# Substitutions in a minibinder against a bacterial Rieske subunit

The target is the Rieske iron-sulfur subunit of a bacterial cytochrome bc1 complex.

Target sequence: MPERPTTPSAPSRRTVLGLAGAGSTAALTACAADAPPSTGGGPAPAASGPVDAGALEDLPVGSAVKFDRDDVQAVVSRPDPDTVVAFSPVCPHQGCMVAPQEELYVCPCHSSQFDLTTGEVLAGPAESGLEPYPASVADGRILLG

Starting minibinder: SRQNMFVPFYIRFLRAVRRRAGRPLGAKRKRTILRRARELFDKYLRGASEEDFERDVDEVVREIA

A model of the two together, with the target as the first chain:
């Protein structure tokens, strides 16, 4: 039987996939994907939506940064090239704000120490870990919220 | 305190595992490494050797492979 000729054809067109509609697919998986996108040429930068916390490329793998802007407070680490993980910086001991220091988040008030990736407490007096905070990567940007 | 001694051990252990795994470590692997470090730490408080350390690191690298 004849092959489907190559549909050459056809296809062409397509790019059927319509990638045009979206930067990377990863961007489309962002929660705000309801913006066809993505159109979102003027995304909702409203303070109530996800906040752009900066370029992923500016956060080295294995490192972390504190973000405190636009009514969002978070600490963010990059454990893998394509992944960020964020937590509330609020120390569960007495509510002081932790900050990154090498491989740790450290509370300045009583020196509780937490793992950058898991948020688990490594040294007290805090007895529980940091609360997770929603974070994602879209179009090379770190999104919080 | 004991926790203050744990953190330097954990960081040293984590770095050794990361170096031998040869790749960045995501949350699941990091959680495993932390759990194993907690289980092993008393041995190091009691004076485990460098040979013990290398063996424990190798074991964890295999566990997270």
């Amino acid at each position: 039987m004849p092959e489907r000729p190559t549909t050459p054809s056809a296809p062409s067109r397509r790019t059927v996939l319509g990638l045009a509609g979206a930067g990377s697919t990863a961007a489309l998986t962002a929660c705000a994907a309801d913006a066809p996108p993505s159109t979102g040429g003027g995304p909702a930068p409203a303070a109530s939506g996800p906040v752009d916390a900066g370029a992923l490329e500016d956060l080295p793998v294995g490192s972390a940064v504190k973000f405190d802007r636009d009514d969002v407070q978070a600490v963010v680490s990059r454990p893998d090239p394509d992944t960020v993980v964020a937590f509330s910086p609020v120390c569960p001991h007495q509510g002081c704000m932790v900050a990154p220091q090498e491989e740790l988040y450290v509370c300045p008030c009583h020196s509780s120490q937490f793992d950058l990736t898991t948020g688990e407490v490594l040294a007290g007096p805090a007895e529980s870990g940091l609360e997770p905070y929603p974070a994602s990567v879209a179009d090379g940007r770190i999104l919080l919220g | 305190s004991r926790q203050n001694m744990f953190v330097p051990f954990y960081i040293r252990f984590l770095r050794a595992v990361r170096r031998r795994a040869g790749r960045p470590l995501g949350a699941k692997r990091k959680r495993t490494i932390l759990r194993r470090a907690r289980e092993l730490f008393d041995k190091y408080l009691r004076g485990a050797s460098e040979e013990d350390f290398e063996r424990d690191v190798d074991e964890v690298v295999r566990e997270i492979a």

Nothing here is measured in the laboratory: all structures and effects on binding are computed predictions.

## Tyrosine in place of Arg31, serine in place of Arg38

Each variant is compared with the template, the best design so far, initially the starting minibinder. In the binder's second helix, Arg31 rests against target Thr118, and Arg38 hydrogen-bonds to the backbone of target Val121.

The predicted effect is negative, and the template stays. The variant has no reliable placement on the target. Serine is probably too short for that hydrogen bond, but either substitution could be responsible.

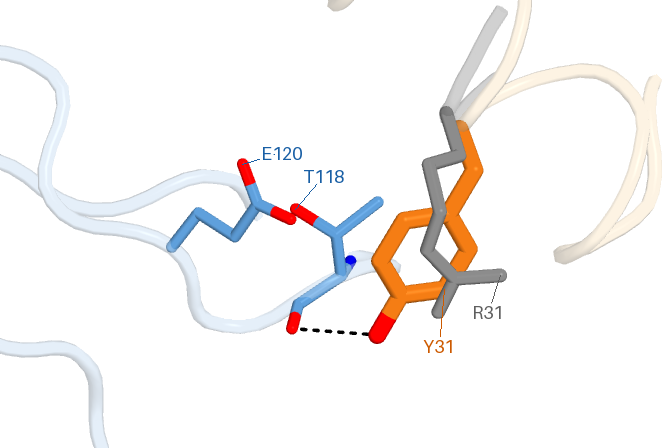
Tyrosine in place of Arg31 near target Thr118 and Glu120, with the old side chain gray, the new one orange and target residues blue. These views use one predicted model apiece and draw its polar contacts as dashes; a bond that most other predictions lack is treated as absent in the text.

## Tyrosine in place of Leu34

Leu34, in the second helix, lies against target Glu120 and Leu122.

The variant is predicted to bind much more weakly and is dropped. Its position is uncertain; a rigid ring may fit poorly where leucine sits.

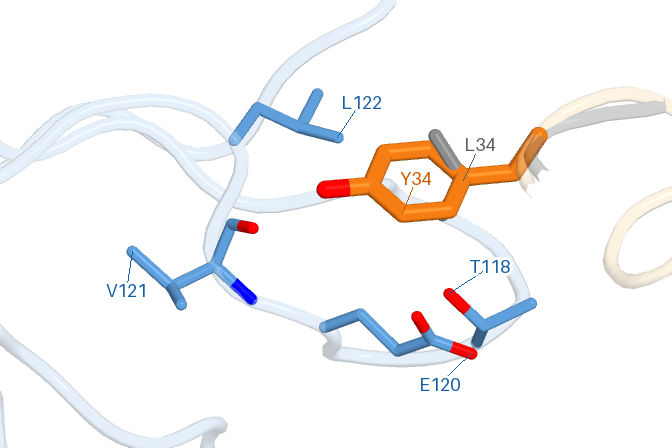
Tyrosine in place of Leu34, overlaid on the template's pose, with target Thr118, Glu120, Val121 and Leu122.

## Glutamine in place of Arg15, methionine in place of Leu34

Arg15, in the first helix, forms salt bridges with target Glu102 and Glu103, while Leu34 meets target Glu120 and Leu122.

The pair is expected to hurt and is not kept. No dependable arrangement emerges. Glutamine lacks arginine's charge and methionine lacks leucine's branching, so either could contribute.

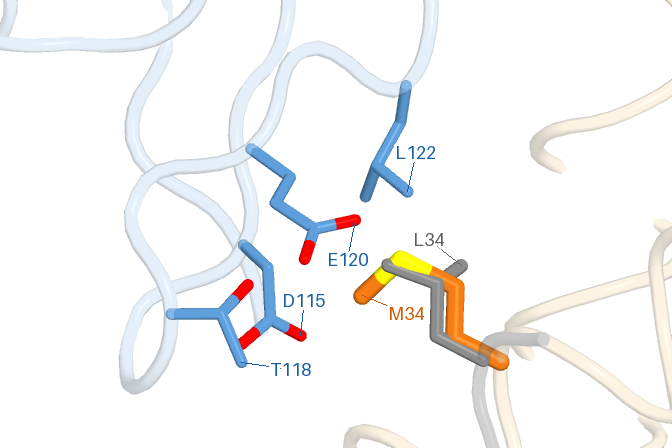
Methionine in place of Leu34, with target Asp115, Thr118, Glu120 and Leu122.

## Leucine in place of Val7

Val7, in the first helix, nestles against target Leu104, Gln113 and Leu122.

The predicted effect is strongly negative, so valine stays. The variant finds no clear position. Since both residues are hydrophobic, the likely problem is leucine's extra length.

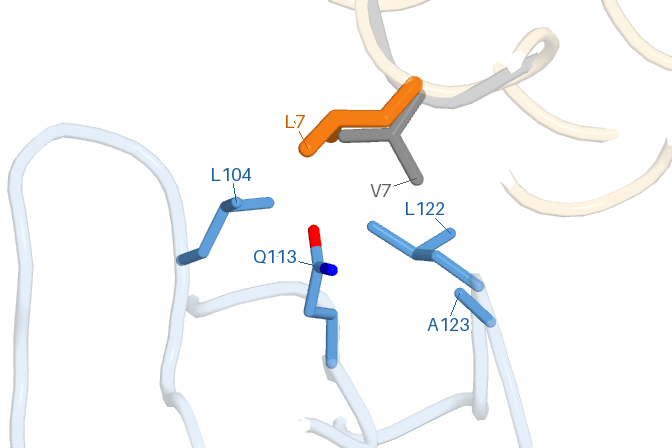
Leucine in place of Val7, overlaid on the template's pose, with target Leu104, Gln113, Leu122 and Ala123.

## Proline in place of Arg15, alanine in place of Leu34

These substitutions replace the binder's contacts with target Glu102 and Glu103, and with target Glu120 and Leu122, respectively.

The variant is predicted to bind more weakly and is set aside. Its contacts cannot be assigned. Proline removes a charge and tends to disrupt helices, while alanine offers less packing surface; their effects cannot be separated.

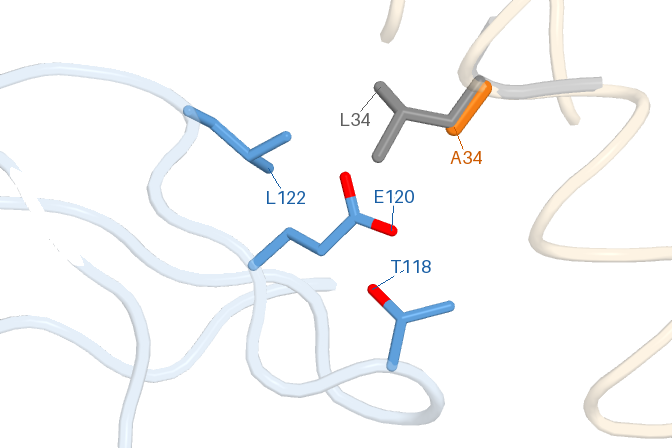
Alanine in place of Leu34, overlaid on the template's pose, with target Thr118, Glu120 and Leu122.

## Isoleucine in place of Val7, asparagine in place of Ala27

Val7 contacts target Leu104, Gln113 and Leu122. Ala27, in the second helix, only grazes target Thr117 and Thr118.

Together the substitutions are expected to hurt greatly, and neither is retained. The placement is unreliable. Isoleucine may crowd the valine site, though asparagine could share the blame.

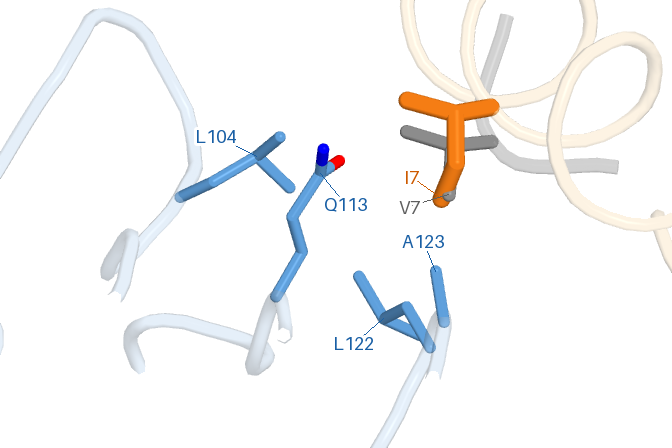
Isoleucine in place of Val7, with target Leu104, Gln113, Leu122 and Ala123.

## Tyrosine in place of Arg38

The binder's Arg38 donates a hydrogen bond to the backbone of target Val121.

The predicted effect is negative, and arginine remains. The complex is poorly defined. Tyrosine can donate a hydrogen bond too, but probably lacks the flexible reach or charge that suits this loop.

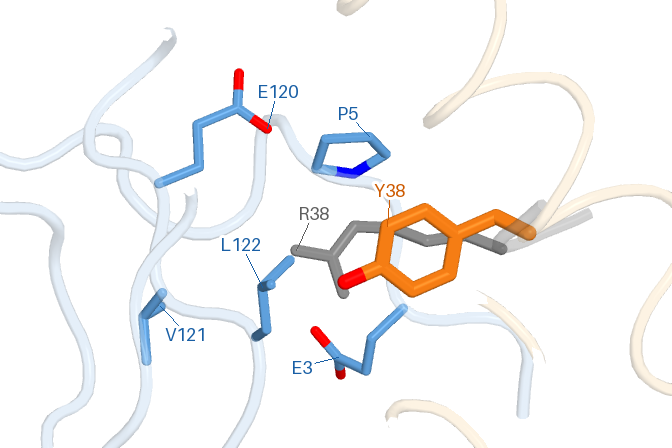
Tyrosine in place of Arg38, with target residues including Glu120, Val121 and Leu122.

## Serine in place of Leu34

Leu34 supplies nonpolar surface against target Glu120 and Leu122.

This variant is predicted to bind far more weakly and is discarded. It has no settled position. With small, polar serine and bulky tyrosine both disfavored, the site seems to prefer a medium-sized hydrophobic group.

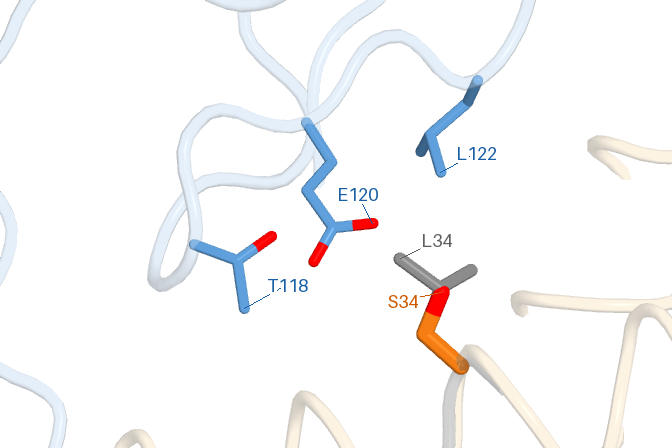
Serine in place of Leu34, overlaid on the template's pose, with target Thr118, Glu120 and Leu122.

## Methionine in place of both Arg15 and Arg38

Arg15 pairs with target Glu102 and Glu103, and Arg38 reaches the backbone of target Val121.

The predicted effect is strongly negative, leaving the template unchanged. No trustworthy contacts emerge. Methionine keeps much of arginine's length without its charge or hydrogen-bond donors, suggesting that these matter at one or both positions.

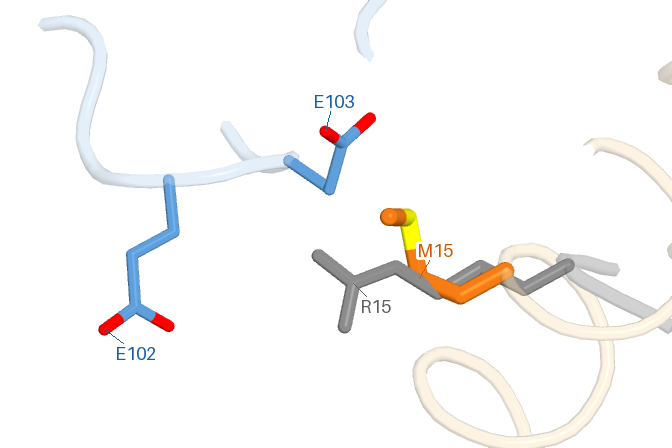
Methionine in place of Arg15, with target Glu102 and Glu103.

## Leucine in place of Val7, serine in place of Gly26

Val7 sits against target Leu104, Gln113 and Leu122. Gly26, in the loop between the first two helices, brushes target Pro79, Asp80 and Thr117.

The combination is expected to hurt severely and is dropped. Its placement is uncertain. Leucine alone already carries a large predicted penalty, so little can be concluded about serine.

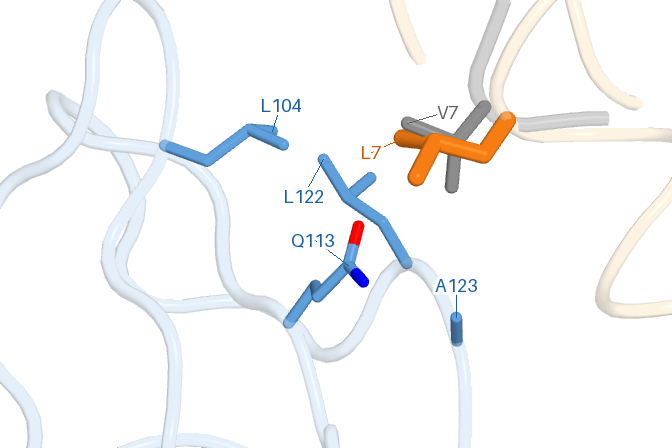
Leucine in place of Val7, with target Leu104, Gln113, Leu122 and Ala123.

## Valine in place of Phe6

Phe6, in the first helix, makes only glancing contact with target Leu122.

The variant is predicted to bind more weakly, so phenylalanine stays. No clear complex emerges, and so slight a contact does not explain the loss.

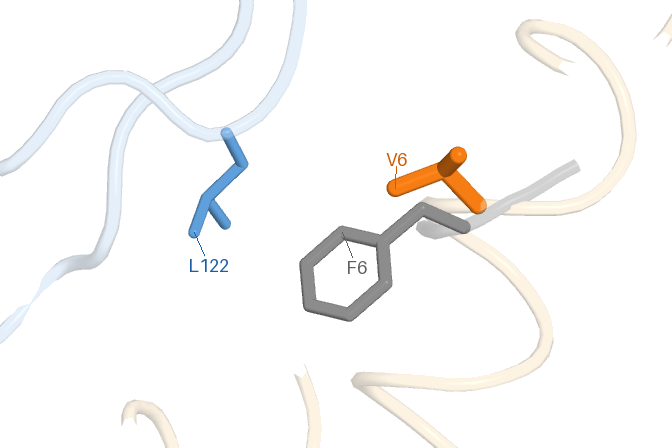
Valine in place of Phe6, overlaid on the template's pose, with target Leu122.

## Tyrosine in place of Asn4

Asn4, early in the first helix, lightly touches target Ala123.

The predicted effect is neutral, and the substitution is not adopted. Tyrosine lies against target Ala123 and hydrogen-bonds to the backbone of target Gly124. Added contacts evidently need not improve a design.

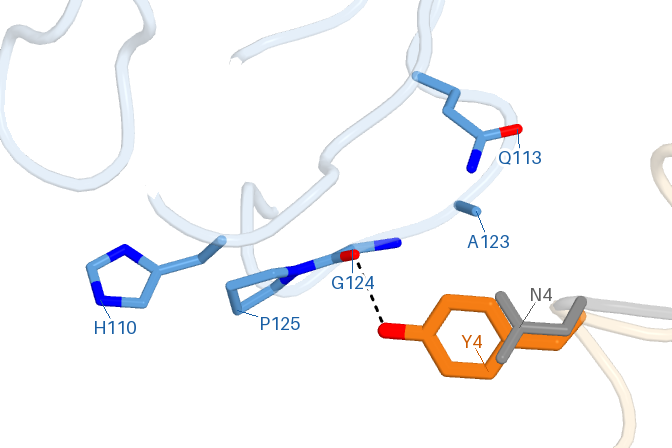
Tyrosine in place of Asn4, with target His110, Gln113, Ala123, Gly124 and Pro125.

## Histidine in place of Leu14

Leu14, in the first helix, just reaches target Glu103.

Histidine is expected to hurt greatly and is not kept. The variant lacks a reliable position. The original contact explains little; perhaps leucine supports the binder's own fold better than a polar ring can.

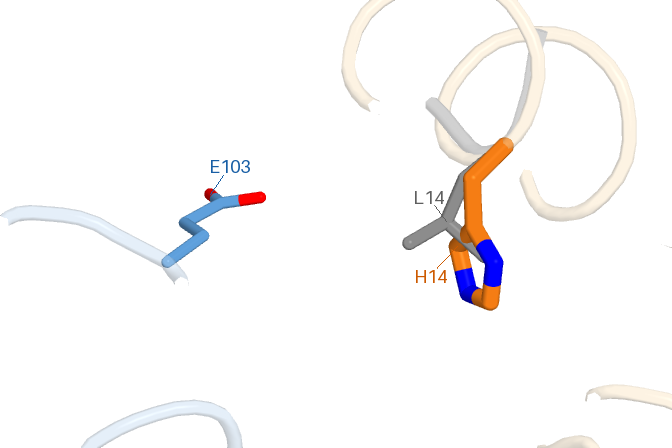
Histidine in place of Leu14, with target Glu103.

## Leucine in place of Ala27

Ala27 offers only a methyl group toward target Thr117 and Thr118, scarcely meeting them.

The predicted effect is positive, and this variant becomes the template. Leucine packs against both threonines. Its longer side chain probably fills a gap and covers their nonpolar surfaces.

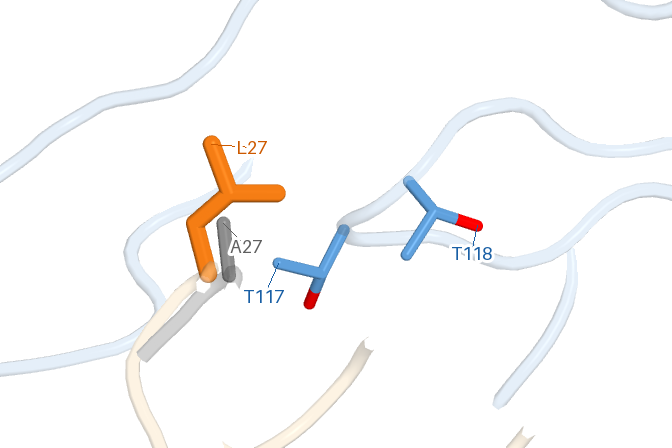
Leucine in place of Ala27, with target Thr117 and Thr118.

## Tyrosine in place of Val7

Val7 occupies the patch formed by target Leu104, Gln113 and Leu122.

The variant is predicted to bind much more weakly, and the Leu27 template stands. Its placement is unresolved. As with leucine and isoleucine, the likely difficulty is too much bulk for a snug site.

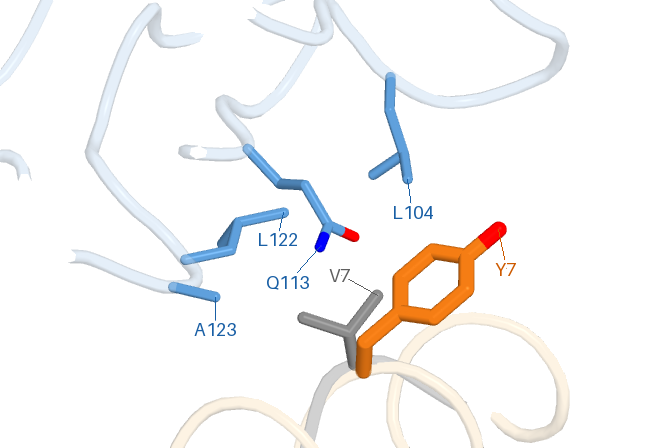
Tyrosine in place of Val7, overlaid on the template's pose, with target Leu104, Gln113, Leu122 and Ala123.

## Leucine in place of Ile11, aspartate in place of Lys30

Ile11, in the first helix, contacts target Glu103 and Leu104. Lys30, in the second, lies against target Asp115 and Thr117, forming a salt bridge with the former and a hydrogen bond with the latter.

Predicted binding is about unchanged, and the template stays. Leu11 keeps the contact with target Leu104, and Asp30 only packs against target Thr117. The binder also loses the salt bridges from Arg15 to target Glu102 and from Arg18 to target Glu103. The contacts do not explain why these losses are tolerated.

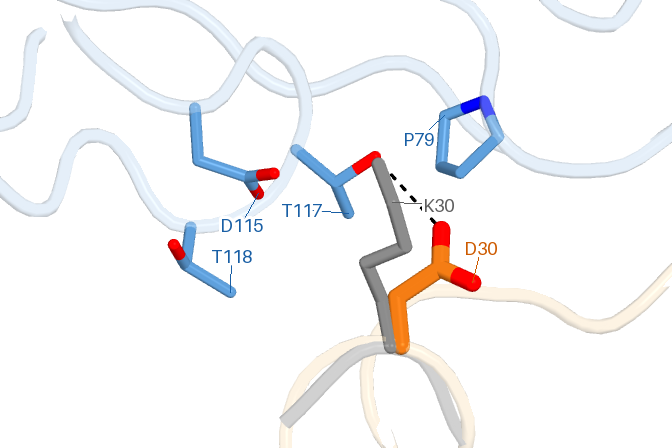
Aspartate in place of Lys30, with target Pro79, Asp115, Thr117 and Thr118.

## Arginine in place of Lys30, glutamate in place of Asp52

Lys30 pairs with target Asp115 and hydrogen-bonds to target Thr117. Asp52, in the third helix, has no lasting contact with the target.

The variant is predicted to bind more tightly and becomes the template. Arg30 keeps the salt bridge, the hydrogen bond and the packing on target Thr117, while Glu52 makes no steady contact. Arginine's broad charged group may serve these partners better, or glutamate may stabilize its helix; neither substitution is tested alone.

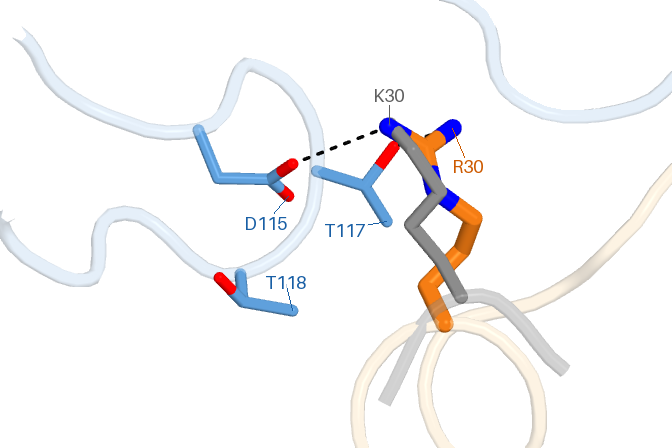
Arginine in place of Lys30, with target Asp115, Thr117 and Thr118.

## Serine in place of Phe6

The ring of Phe6 skims target Leu122.

The predicted effect is strongly negative, and the template is retained. The variant cannot be placed with confidence. Together with the valine result, this suggests that a large hydrophobic group matters here, perhaps by supporting neighboring binder residues.

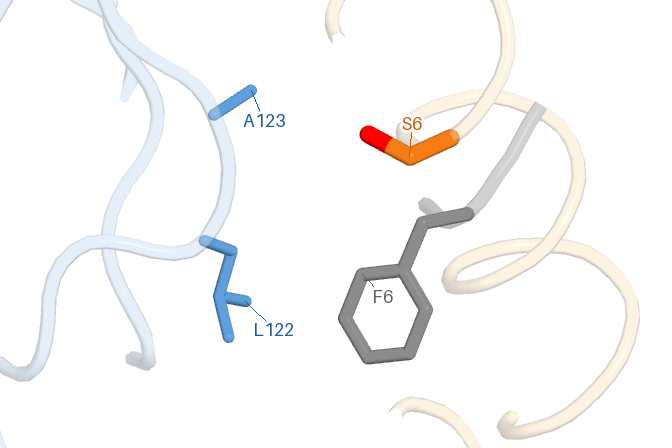
Serine in place of Phe6, with target Leu122 and Ala123.

## Asparagine in place of Gly26

In the current template, the loop residue Gly26 lightly touches target Asp80.

The substitution is expected to help and is carried forward. Asparagine only brushes target Pro79 and Asp80, which hardly explains the gain. It may steady the loop leading into the second helix.

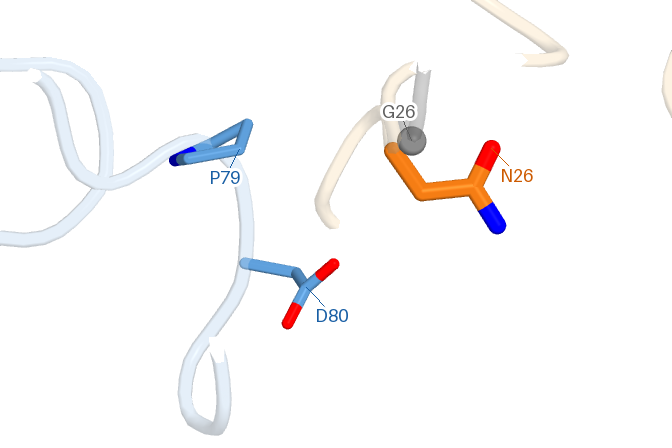
Asparagine in place of Gly26, with target Pro79 and Asp80.

## The resulting design

The best design carries Asn26, Leu27, Arg30 and Glu52. It is predicted to bind much more tightly than the starting minibinder, with a confidently modelled interface.

Final sequence: SRQNMFVPFYIRFLRAVRRRAGRPLNLKRRRTILRRARELFDKYLRGASEEEFERDVDEVVREIA

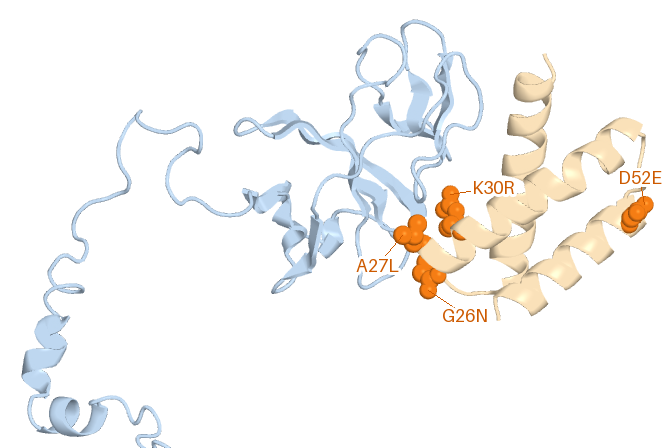
The final complex, with the target pale blue, the binder pale orange and side chains that differ from the start as orange spheres.

## What the target wants from a binder

The predictions favor closely fitted hydrophobic side chains around target Leu104 and Leu122: a compact valine at binder position 7 and leucine at 34, with isoleucine or possibly leucine at 11. They also favor keeping Phe6 and Leu14 despite their modest initial contacts. Against target Thr117 and Thr118, leucine at 27 is preferred to alanine.

The surrounding acidic residues are met by arginines. Binder Arg15 pairs with target Glu102 and Glu103, Arg18 with target Glu103, Arg30 with target Asp115, and Arg38 with target Glu120 as well as the Val121 backbone. Of these, only Arg38 is tested alone, and some salt bridges can be lost without a predicted cost.

Asparagine is favored at 26, in the loop where binder Pro24 rests on target Val61, Asp80 and Pro81, and binder Leu25 forms a backbone hydrogen bond with target Pro79. Binder Gln3 and Tyr10 add hydrogen bonds to the target's Gly124 backbone and Asp115, respectively, though neither is varied.

The predictions argue against enlarging Val7, shrinking Phe6, putting histidine at 14, putting tyrosine or serine at 34, or giving up arginine at 38.